A nanobody and its variants against a Lysobacter TetR family regulator

The starting design was a 119-residue nanobody that lay across the helices of a TetR family transcriptional regulator from Lysobacter, with the target's C-terminal tail running along its framework. Every structure described here, and every gain, loss or lack of change in binding, was computed rather than measured.

Target sequence: MDAKDAFQEGQLTAMQWALLALIEASPSRDSICATALRGVAAHDERYRQSDHSPAVREEFLKGLHTVADLLFAPRGNT

Starting nanobody: QVQLQESGGGLVQAGGSLRLSCAASGITFSMKVLAWYRQTPGKQRERIAIIANNDIVYYVDSVKGRFTISRDDAKNTMYLQMNSLIPEDTAVYYCNLIKTDKGVLEQFWGRGTQVTVSS

Predicted complex (target, then binder):
């Protein structure tokens, strides 16, 4: 990982912390998460249909899903 | 087939400590988001800690400062260190792996381990 990639990772990490704090404090969490997951699905489909190489698509989808896992994991209820 | 197995639960006096472990087979923890949930009888299961990596963790207020979530991906194991236990911490504790694919969030669960804190 080079220095430019590390800089971007730091920015994304700070944004993830801020978003997690806001989502967890919201009384509308379930609605926000459901809406956000629909957007994740749309971008998942768009990237799978893109002209990018298979390796680029795979890395994008991993990043997309990892952030979704962190931010949108249910607070409770099975 | 993905299987998660918790261990380390038991009976402990108030003020005491326990360390829970969760081991996996059929999937590696590396690059996965993991969580601990707990459930008391008559209540909904609640997420108490979530970890993306050892630097990105989140806790609910009721356990913040007392519980520490961590992971050792080389051993394919997640941990929950529980300190300063109080009777209200009595619950079944569940290991959870979170996986989103195509906008669908899926959770994988262990069978749970009982923690009982006596006064």
């Amino acid at each position: 990982m080079d220095a430019k990639d590390a800089f971007q990772e730091g920015q994304l990490t700070a944004m993830q912390w801020a978003l997690l704090a806001l989502i967890e404090a919201s009384p509308s969490r379930d609605s926000i998460c459901a809406t956000a997951l629909r957007g994740v699905a749309a971008h998942d489909e768009r990237y799978r249909q893109s002209d990018h190489s298979p390796a680029v698509r795979e890395e994008f989808l991993k990043g997309l899903h990892t952030v979704a896992d962190l931010l949108f994991a249910p607070r409770g209820n099975t | 087939q993905v299987q998660l197995q918790e261990s380390g639960g038991g009976l402990v006096q108030a003020g005491g400590s326990l360390r829970l472990s969760c081991a996996a087979s059929g999937i590696t923890f590396s690059m996965k988001v993991l969580a601990w949930y707990r459930q008391t009888p008559g209540k909904q299961r609640e997420r108490i800690a979530i970890i993306a990596n050892n630097d990105i963790v989140y806790y609910v207020d009721s356990v913040k400062g007392r519980f520490t979530i961590s992971r050792d991906d080389a051993k394919n194991t997640m941990y929950l260190q529980m300190n300063s236990l109080i009777p209200e911490d009595t619950a079944v504790y569940y290991c959870n792996l979170i996986k989103t694919d195509k906008g669908v969030l899926e959770q994988f669960w262990g069978r749970g381990t009982q923690v009982t804190v006596s006064s």

Numbering is sequential along each chain and follows no antibody scheme. In the nanobody's CDR1, Val33 rested on target residues Thr66, Asp69 and Leu70. From CDR2, Ile50 and Ala52 also met Leu70, Ile56 lay against Thr13 and Trp17, and Tyr58 against Leu20 and Glu24. From CDR3, Ile98 and Thr100 engaged the target between His65 and Ala73, Asp101 and Lys102 reached Asp44 and Arg48, and Leu105 and Gln107 covered Phe72 and Pro74, respectively. Framework residues Tyr37, Arg45 and Arg47 hydrogen-bonded to the backbone of the tail, and Arg47 also formed a salt bridge with the target's Glu24. Each trial put a mutation into the best design so far, called the parent.

Relative to the parent, T100N made the predicted interaction with the target weaker. Thr100 in CDR3 had packed on the target's His65 and Ala68, with backbone hydrogen bonds to His65 and Asp69 and a side-chain bond to Asp69. The variant could not be placed with confidence, so its contacts are unknown. Asparagine can form hydrogen bonds, but probably could not reproduce the compact geometry of threonine.

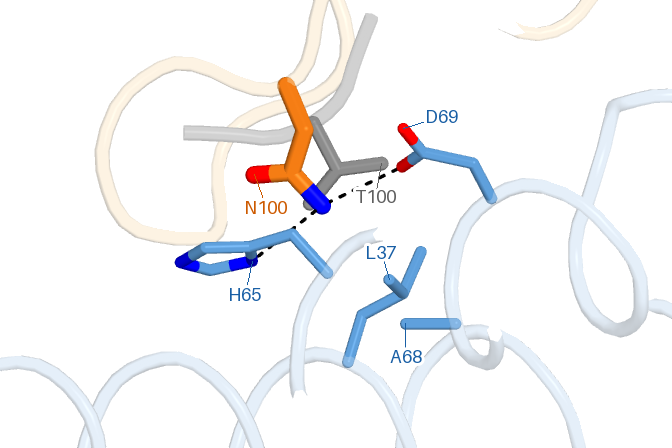
T100N, with the old side chain in gray, the new one in orange, and target residues Leu37, His65, Ala68 and Asp69 in blue. These views use one predicted model apiece and draw its polar contacts as dashes; the text goes by what most predictions agree on, which may be fewer bonds.

The L105F variant had a lower predicted affinity than the parent. Leu105 in CDR3 had leaned on the target's Phe72, and with phenylalanine no reliable pose emerged. Pairing aromatic rings can be favorable, but it takes room and a suitable angle, which this site may not have offered.

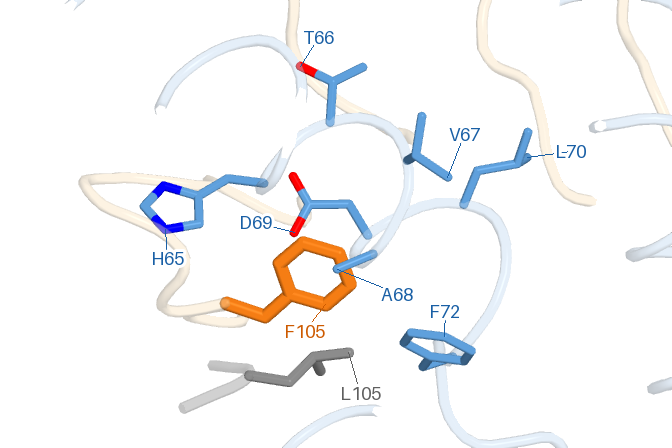
L105F laid onto the parent's pose, beside target residues His65 to Leu70 and Phe72.

V33F was predicted to reduce affinity. The CDR1 valine had sat directly on the target helix at Thr66, Asp69 and Leu70, and the variant's placement was uncertain. A rigid ring so close to a helix would plausibly hold the two surfaces apart.

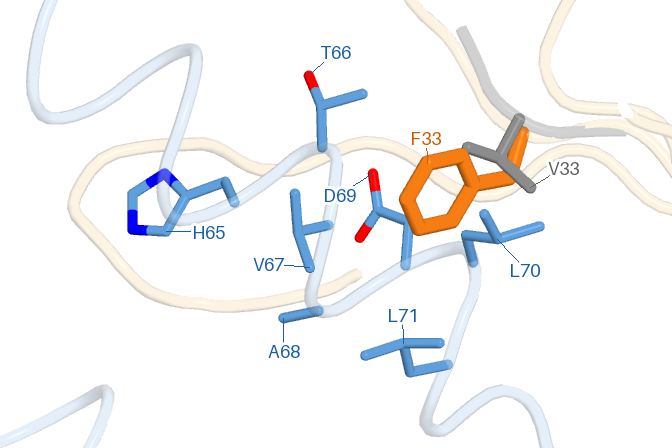
V33F laid onto the parent's pose, with target residues His65 to Leu71.

Applied to the parent, T100S disfavored binding in the prediction. Serine keeps the hydroxyl that the nanobody's Thr100 had offered to the target's Asp69, yet no convincing complex resulted. This suggests that the methyl group mattered too, either by packing near target His65 and Ala68 or by keeping the hydroxyl oriented.

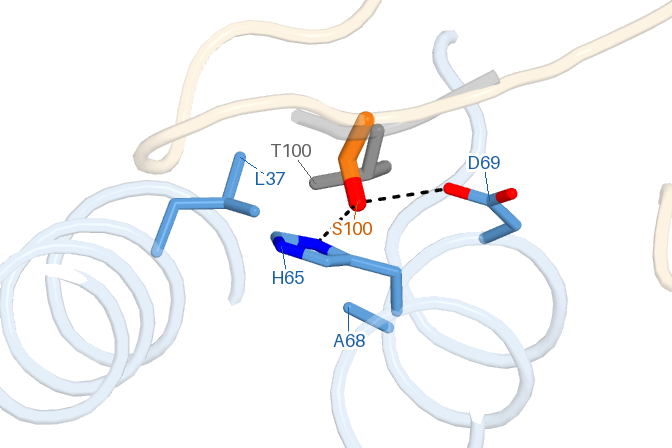
T100S among target residues Leu37, His65, Ala68 and Asp69.

For the K99R variant, the modelled interface bound about as well as before, and the parent was kept. Lys99 in CDR3 only grazed the target's Asp69, and arginine did the same. Exchanging one long cation for another at so marginal a contact apparently changed little.

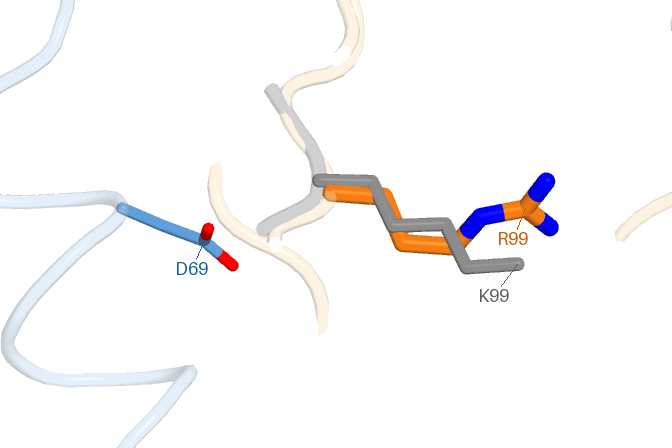
K99R near the target's Asp69.

With Q107D in place, predicted binding fell. Gln107 in CDR3 had lain against Pro74 in the target's tail, while the aspartate variant had no dependable pose. A shorter, charged side chain would probably cover the nonpolar proline ring less well and cost more to take out of water.

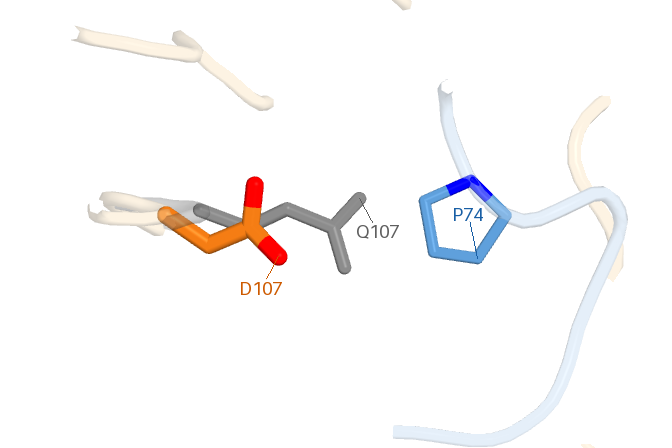
Q107D laid onto the parent's pose, next to the target's Pro74.

Compared with the parent, I50Y weakened the computed interaction. Ile50 in CDR2 had made an aliphatic contact with the target's Leu70, and tyrosine left the binding mode unresolved. Its longer ring and polar tip may have been hard to accommodate there.

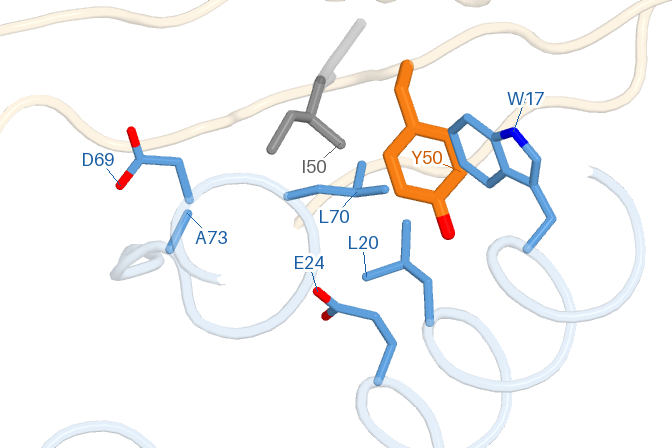
I50Y with target residues Trp17, Leu20, Glu24, Asp69, Leu70 and Ala73.

The V33A variant had a far higher predicted affinity and became the parent. Where valine had touched the target's Thr66, Asp69 and Leu70, alanine touched only Asp69, but new contacts appeared around it. The nanobody's Met31 and Asn53 now packed on Thr66, and its Asn54 hydrogen-bonded to the target's Gln16. Taken with the phenylalanine result, this suggests that even valine was too bulky, and that trimming it let CDR1 and CDR2 settle onto the target.

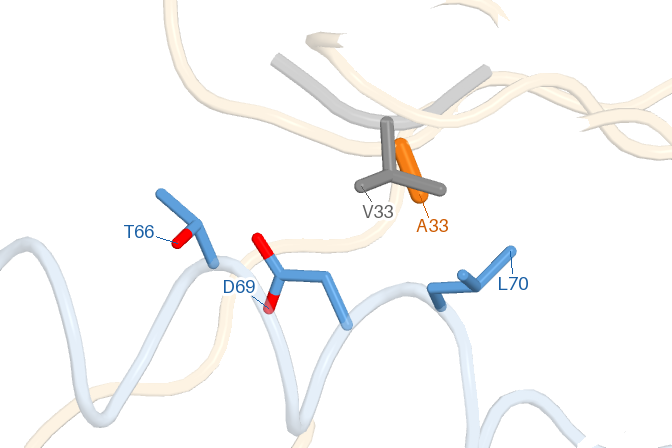
V33A against target residues Thr66, Asp69 and Leu70.

I50W came out as strongly affinity-reducing in the calculation. The parent's Ile50 had rested on the target's Leu70, whereas the tryptophan variant could not be reliably positioned. Both aromatic replacements had now fared poorly, which points to limited space at this position.

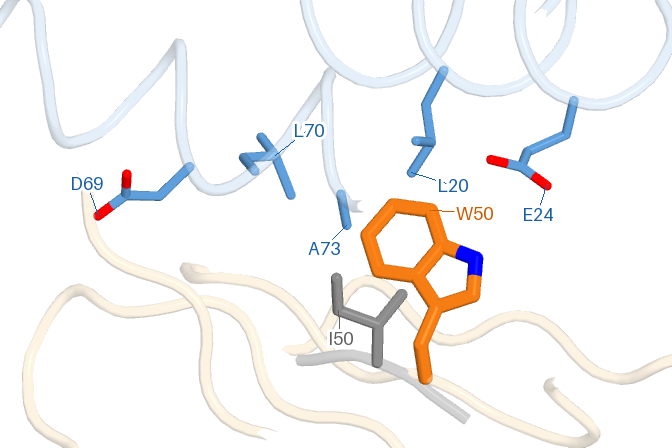
I50W with target residues Leu20, Glu24, Asp69, Leu70 and Ala73.

Applied to the parent that now carried Ala33, K99R was predicted to be roughly neutral and was not kept. Either side chain again made only glancing contact with the target's Asp69, so the changes around CDR1 seem to have given this position no new role.

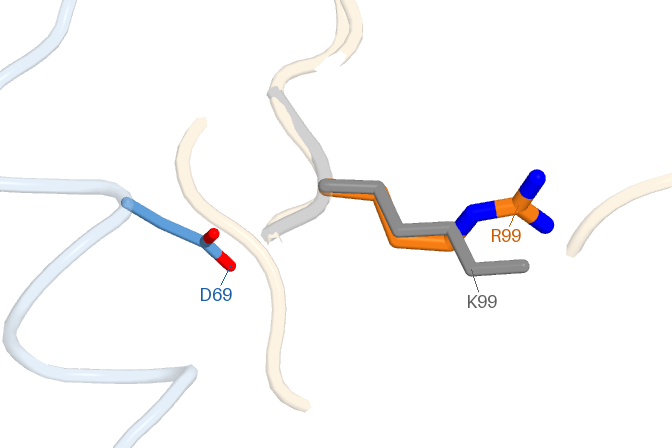
K99R beside target residue Asp69.

For the K102Q variant, the interface was predicted to bind far worse. Lys102 in CDR3 had packed on the target's Asp44 and Arg48, with a backbone hydrogen bond to Asp44, and glutamine gave no trustworthy pose. Since glutamine could in principle make the same backbone bond, the side chain is the likelier cause. Its positive charge may have eased the close approach of the nanobody's Asp101 to the target's Asp44.

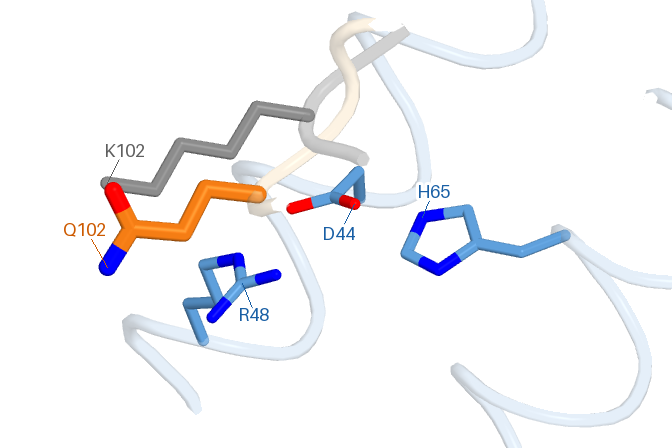
K102Q laid onto the parent's pose, with target residues Asp44, Arg48 and His65.

With N54L in place, computed binding fell sharply. Asn54 in CDR2 had acquired its hydrogen bond to the target's Gln16 when Ala33 came in. Leucine is similar in size but cannot make that bond, which may explain the loss, although the variant's structure was too uncertain to confirm it.

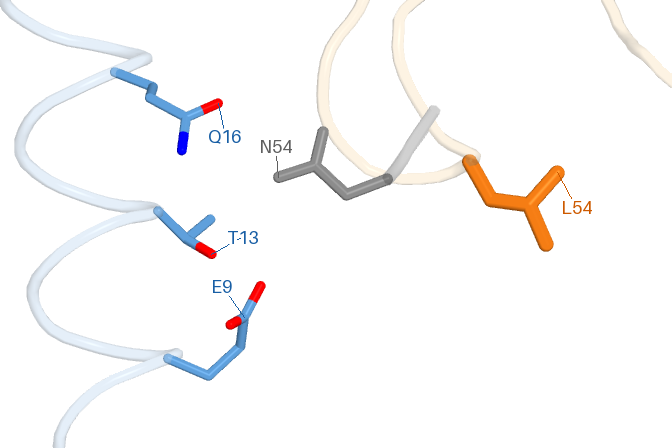
N54L laid onto the parent's pose, near target residues Glu9, Thr13 and Gln16.

Relative to the parent, I98K made the predicted interaction far weaker. Ile98 in CDR3 had packed against the target's Asp69 and Ala73. One might expect lysine to pair with the aspartate, but no well-defined complex was obtained. The position probably needed a branched, nonpolar filler and tolerated a partly buried charge poorly.

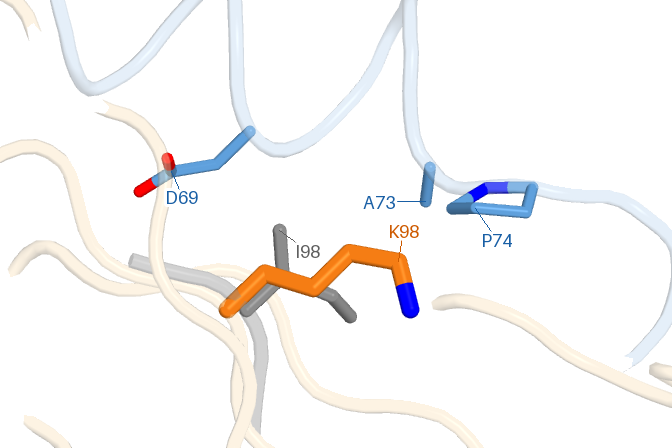
I98K laid onto the parent's pose, with target residues Asp69, Ala73 and Pro74.

The K102R variant showed higher computed affinity and was carried forward. Arginine kept the backbone hydrogen bond to the target's Asp44 and the packing on Asp44 and Arg48. The only new feature was a like charge close to Arg48, so the contacts alone do not explain the gain. Unlike glutamine, however, arginine preserves the positive charge near Asp44, and its flat guanidinium group may have packed better than the tip of lysine.

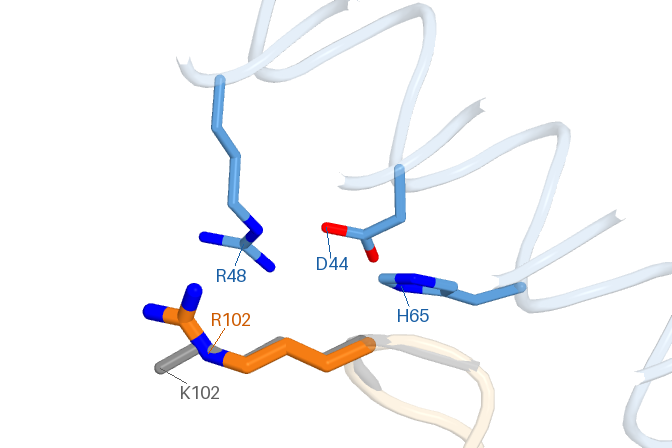
K102R with target residues Asp44, Arg48 and His65.

A52G was predicted to enhance affinity, and it joined Ala33 and Arg102 in the parent. Ala52 in CDR2 had packed on the target's Leu70, which glycine scarcely reached, and no new contact accounted for the improvement. Removing the methyl group may have relieved crowding or allowed the loop a more comfortable backbone conformation.

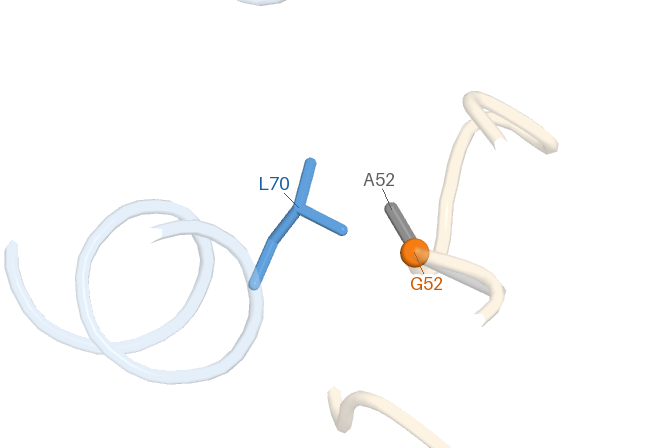
A52G next to the target's Leu70.

Applied to this parent, L105A disfavored modelled binding. The nanobody's Leu105 had by now been covering both Phe72 and Ala73 of the target, and alanine reached only Ala73. The hold on the tail changed too, as the nanobody lost hydrogen bonds from Tyr37 to Pro74, Arg45 to Asn77 and Arg47 to Ala73. Tyr37 instead bonded to and packed on the target's Gly76, and the nanobody's Tyr58 picked up target Ala21, apparently without making up the difference. Leucine may therefore help to position the tail in a way that neither alanine nor phenylalanine could.

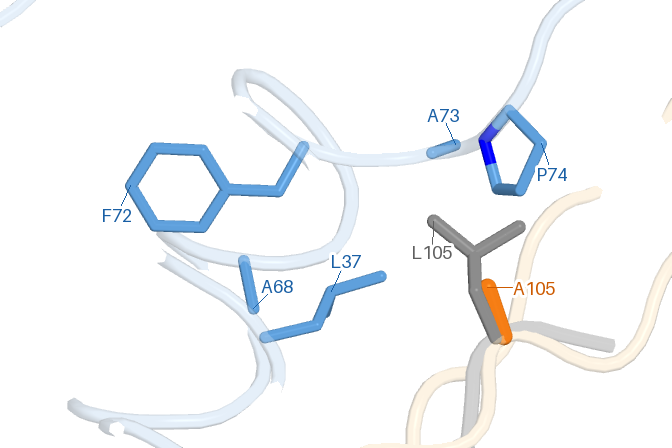
L105A with target residues Leu37, Ala68, Phe72, Ala73 and Pro74.

For the Y58H variant, the interface was expected to bind much as the parent's did, and the mutation was not retained. Histidine at this CDR2 position kept tyrosine's packing on the target's Leu20 and Glu24, while framework Arg45 gained a contact with Asn77 in the tail. Either ring seemed adequate for this partly polar patch.

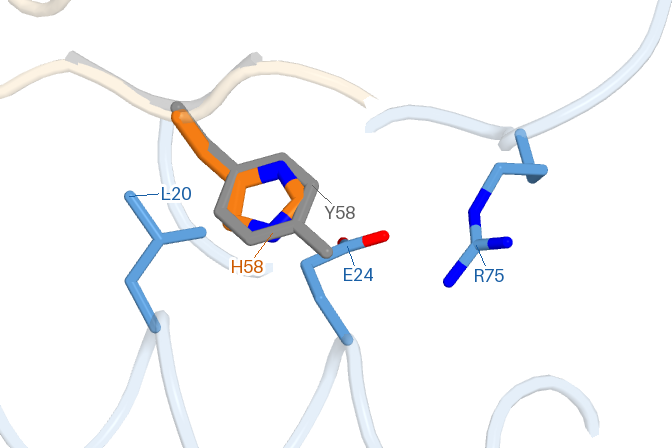
Y58H with target residues Leu20, Glu24 and Arg75.

With K32N in place, predicted binding stayed about level, and the parent was unchanged. Both lysine and asparagine at this CDR1 position merely brushed the target's Asp69. The neighboring Met31 traded its packing on the target's Thr66 for a backbone hydrogen bond to the same residue, seemingly an even exchange.

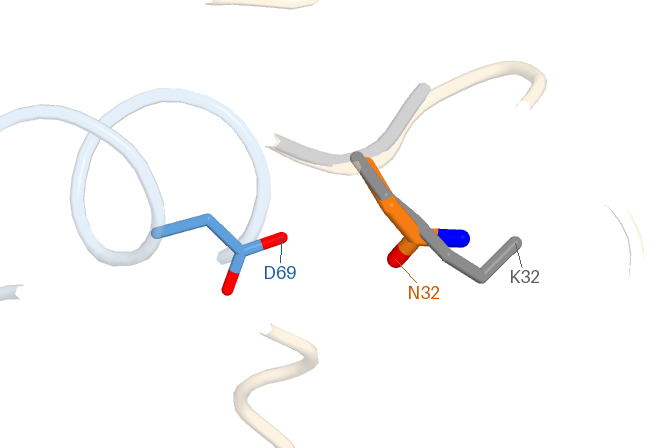
K32N near the target's Asp69.

Compared with the parent, T100A made the computed interaction far weaker. Alanine still touched the target's His65 and kept the backbone hydrogen bond to Asp69, but lost the side-chain bond to Asp69, the backbone bond to His65 and the packing on Ala68. The nanobody's Met31 also came off target Thr66. Together with the asparagine and serine variants, this argues that threonine's hydroxyl and branched shape were both needed.

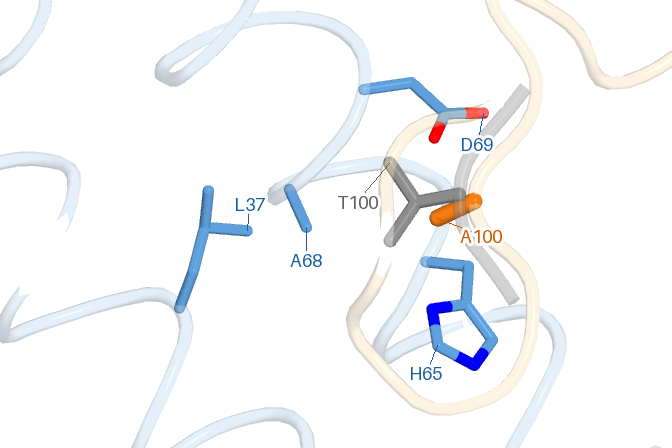
T100A among target residues Leu37, His65, Ala68 and Asp69.

The best design overall was V33A+A52G+K102R, which had a confidently modelled interface and was predicted to bind far better than the starting nanobody.

Final nanobody: QVQLQESGGGLVQAGGSLRLSCAASGITFSMKALAWYRQTPGKQRERIAIIGNNDIVYYVDSVKGRFTISRDDAKNTMYLQMNSLIPEDTAVYYCNLIKTDRGVLEQFWGRGTQVTVSS

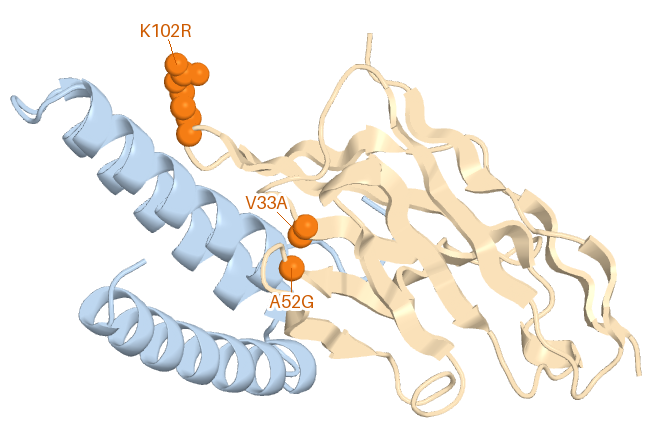
The whole final complex, with the target in pale blue, the nanobody in pale orange, and the V33A+A52G+K102R positions as orange spheres.

For this target, the predictions favor a binder that fits closely against the helix from His65 to Leu70 and holds the tail that follows. On the nanobody, that means threonine at 100 to hydrogen-bond and pack at once, and aliphatic side chains at Ile50, Ile98 and Leu105 to meet the target's Leu70, Ala73 and Phe72. Small residues are preferred at 33 and 52, where alanine and glycine, respectively, did better while making less direct contact. Nanobody position 102 favors a positive charge near the target's Asp44, with arginine ahead of lysine. Asparagine is favored over leucine at 54, although its bond to the target's Gln16 was no longer evident in the final model. Framework Tyr37, Arg45 and Arg47 bonded to the tail in both the starting and final designs, but were never mutated, so their contribution is untested.

The nanobody tolerated histidine at 58, asparagine at 32 and arginine at 99 with little predicted effect. The predictions argue against aromatic bulk at 33, 50 or 105, against shortening Leu105 or replacing Thr100, against removing the charge at 102, and against putting lysine at 98 or aspartate at 107, where uncharged side chains packed on the target.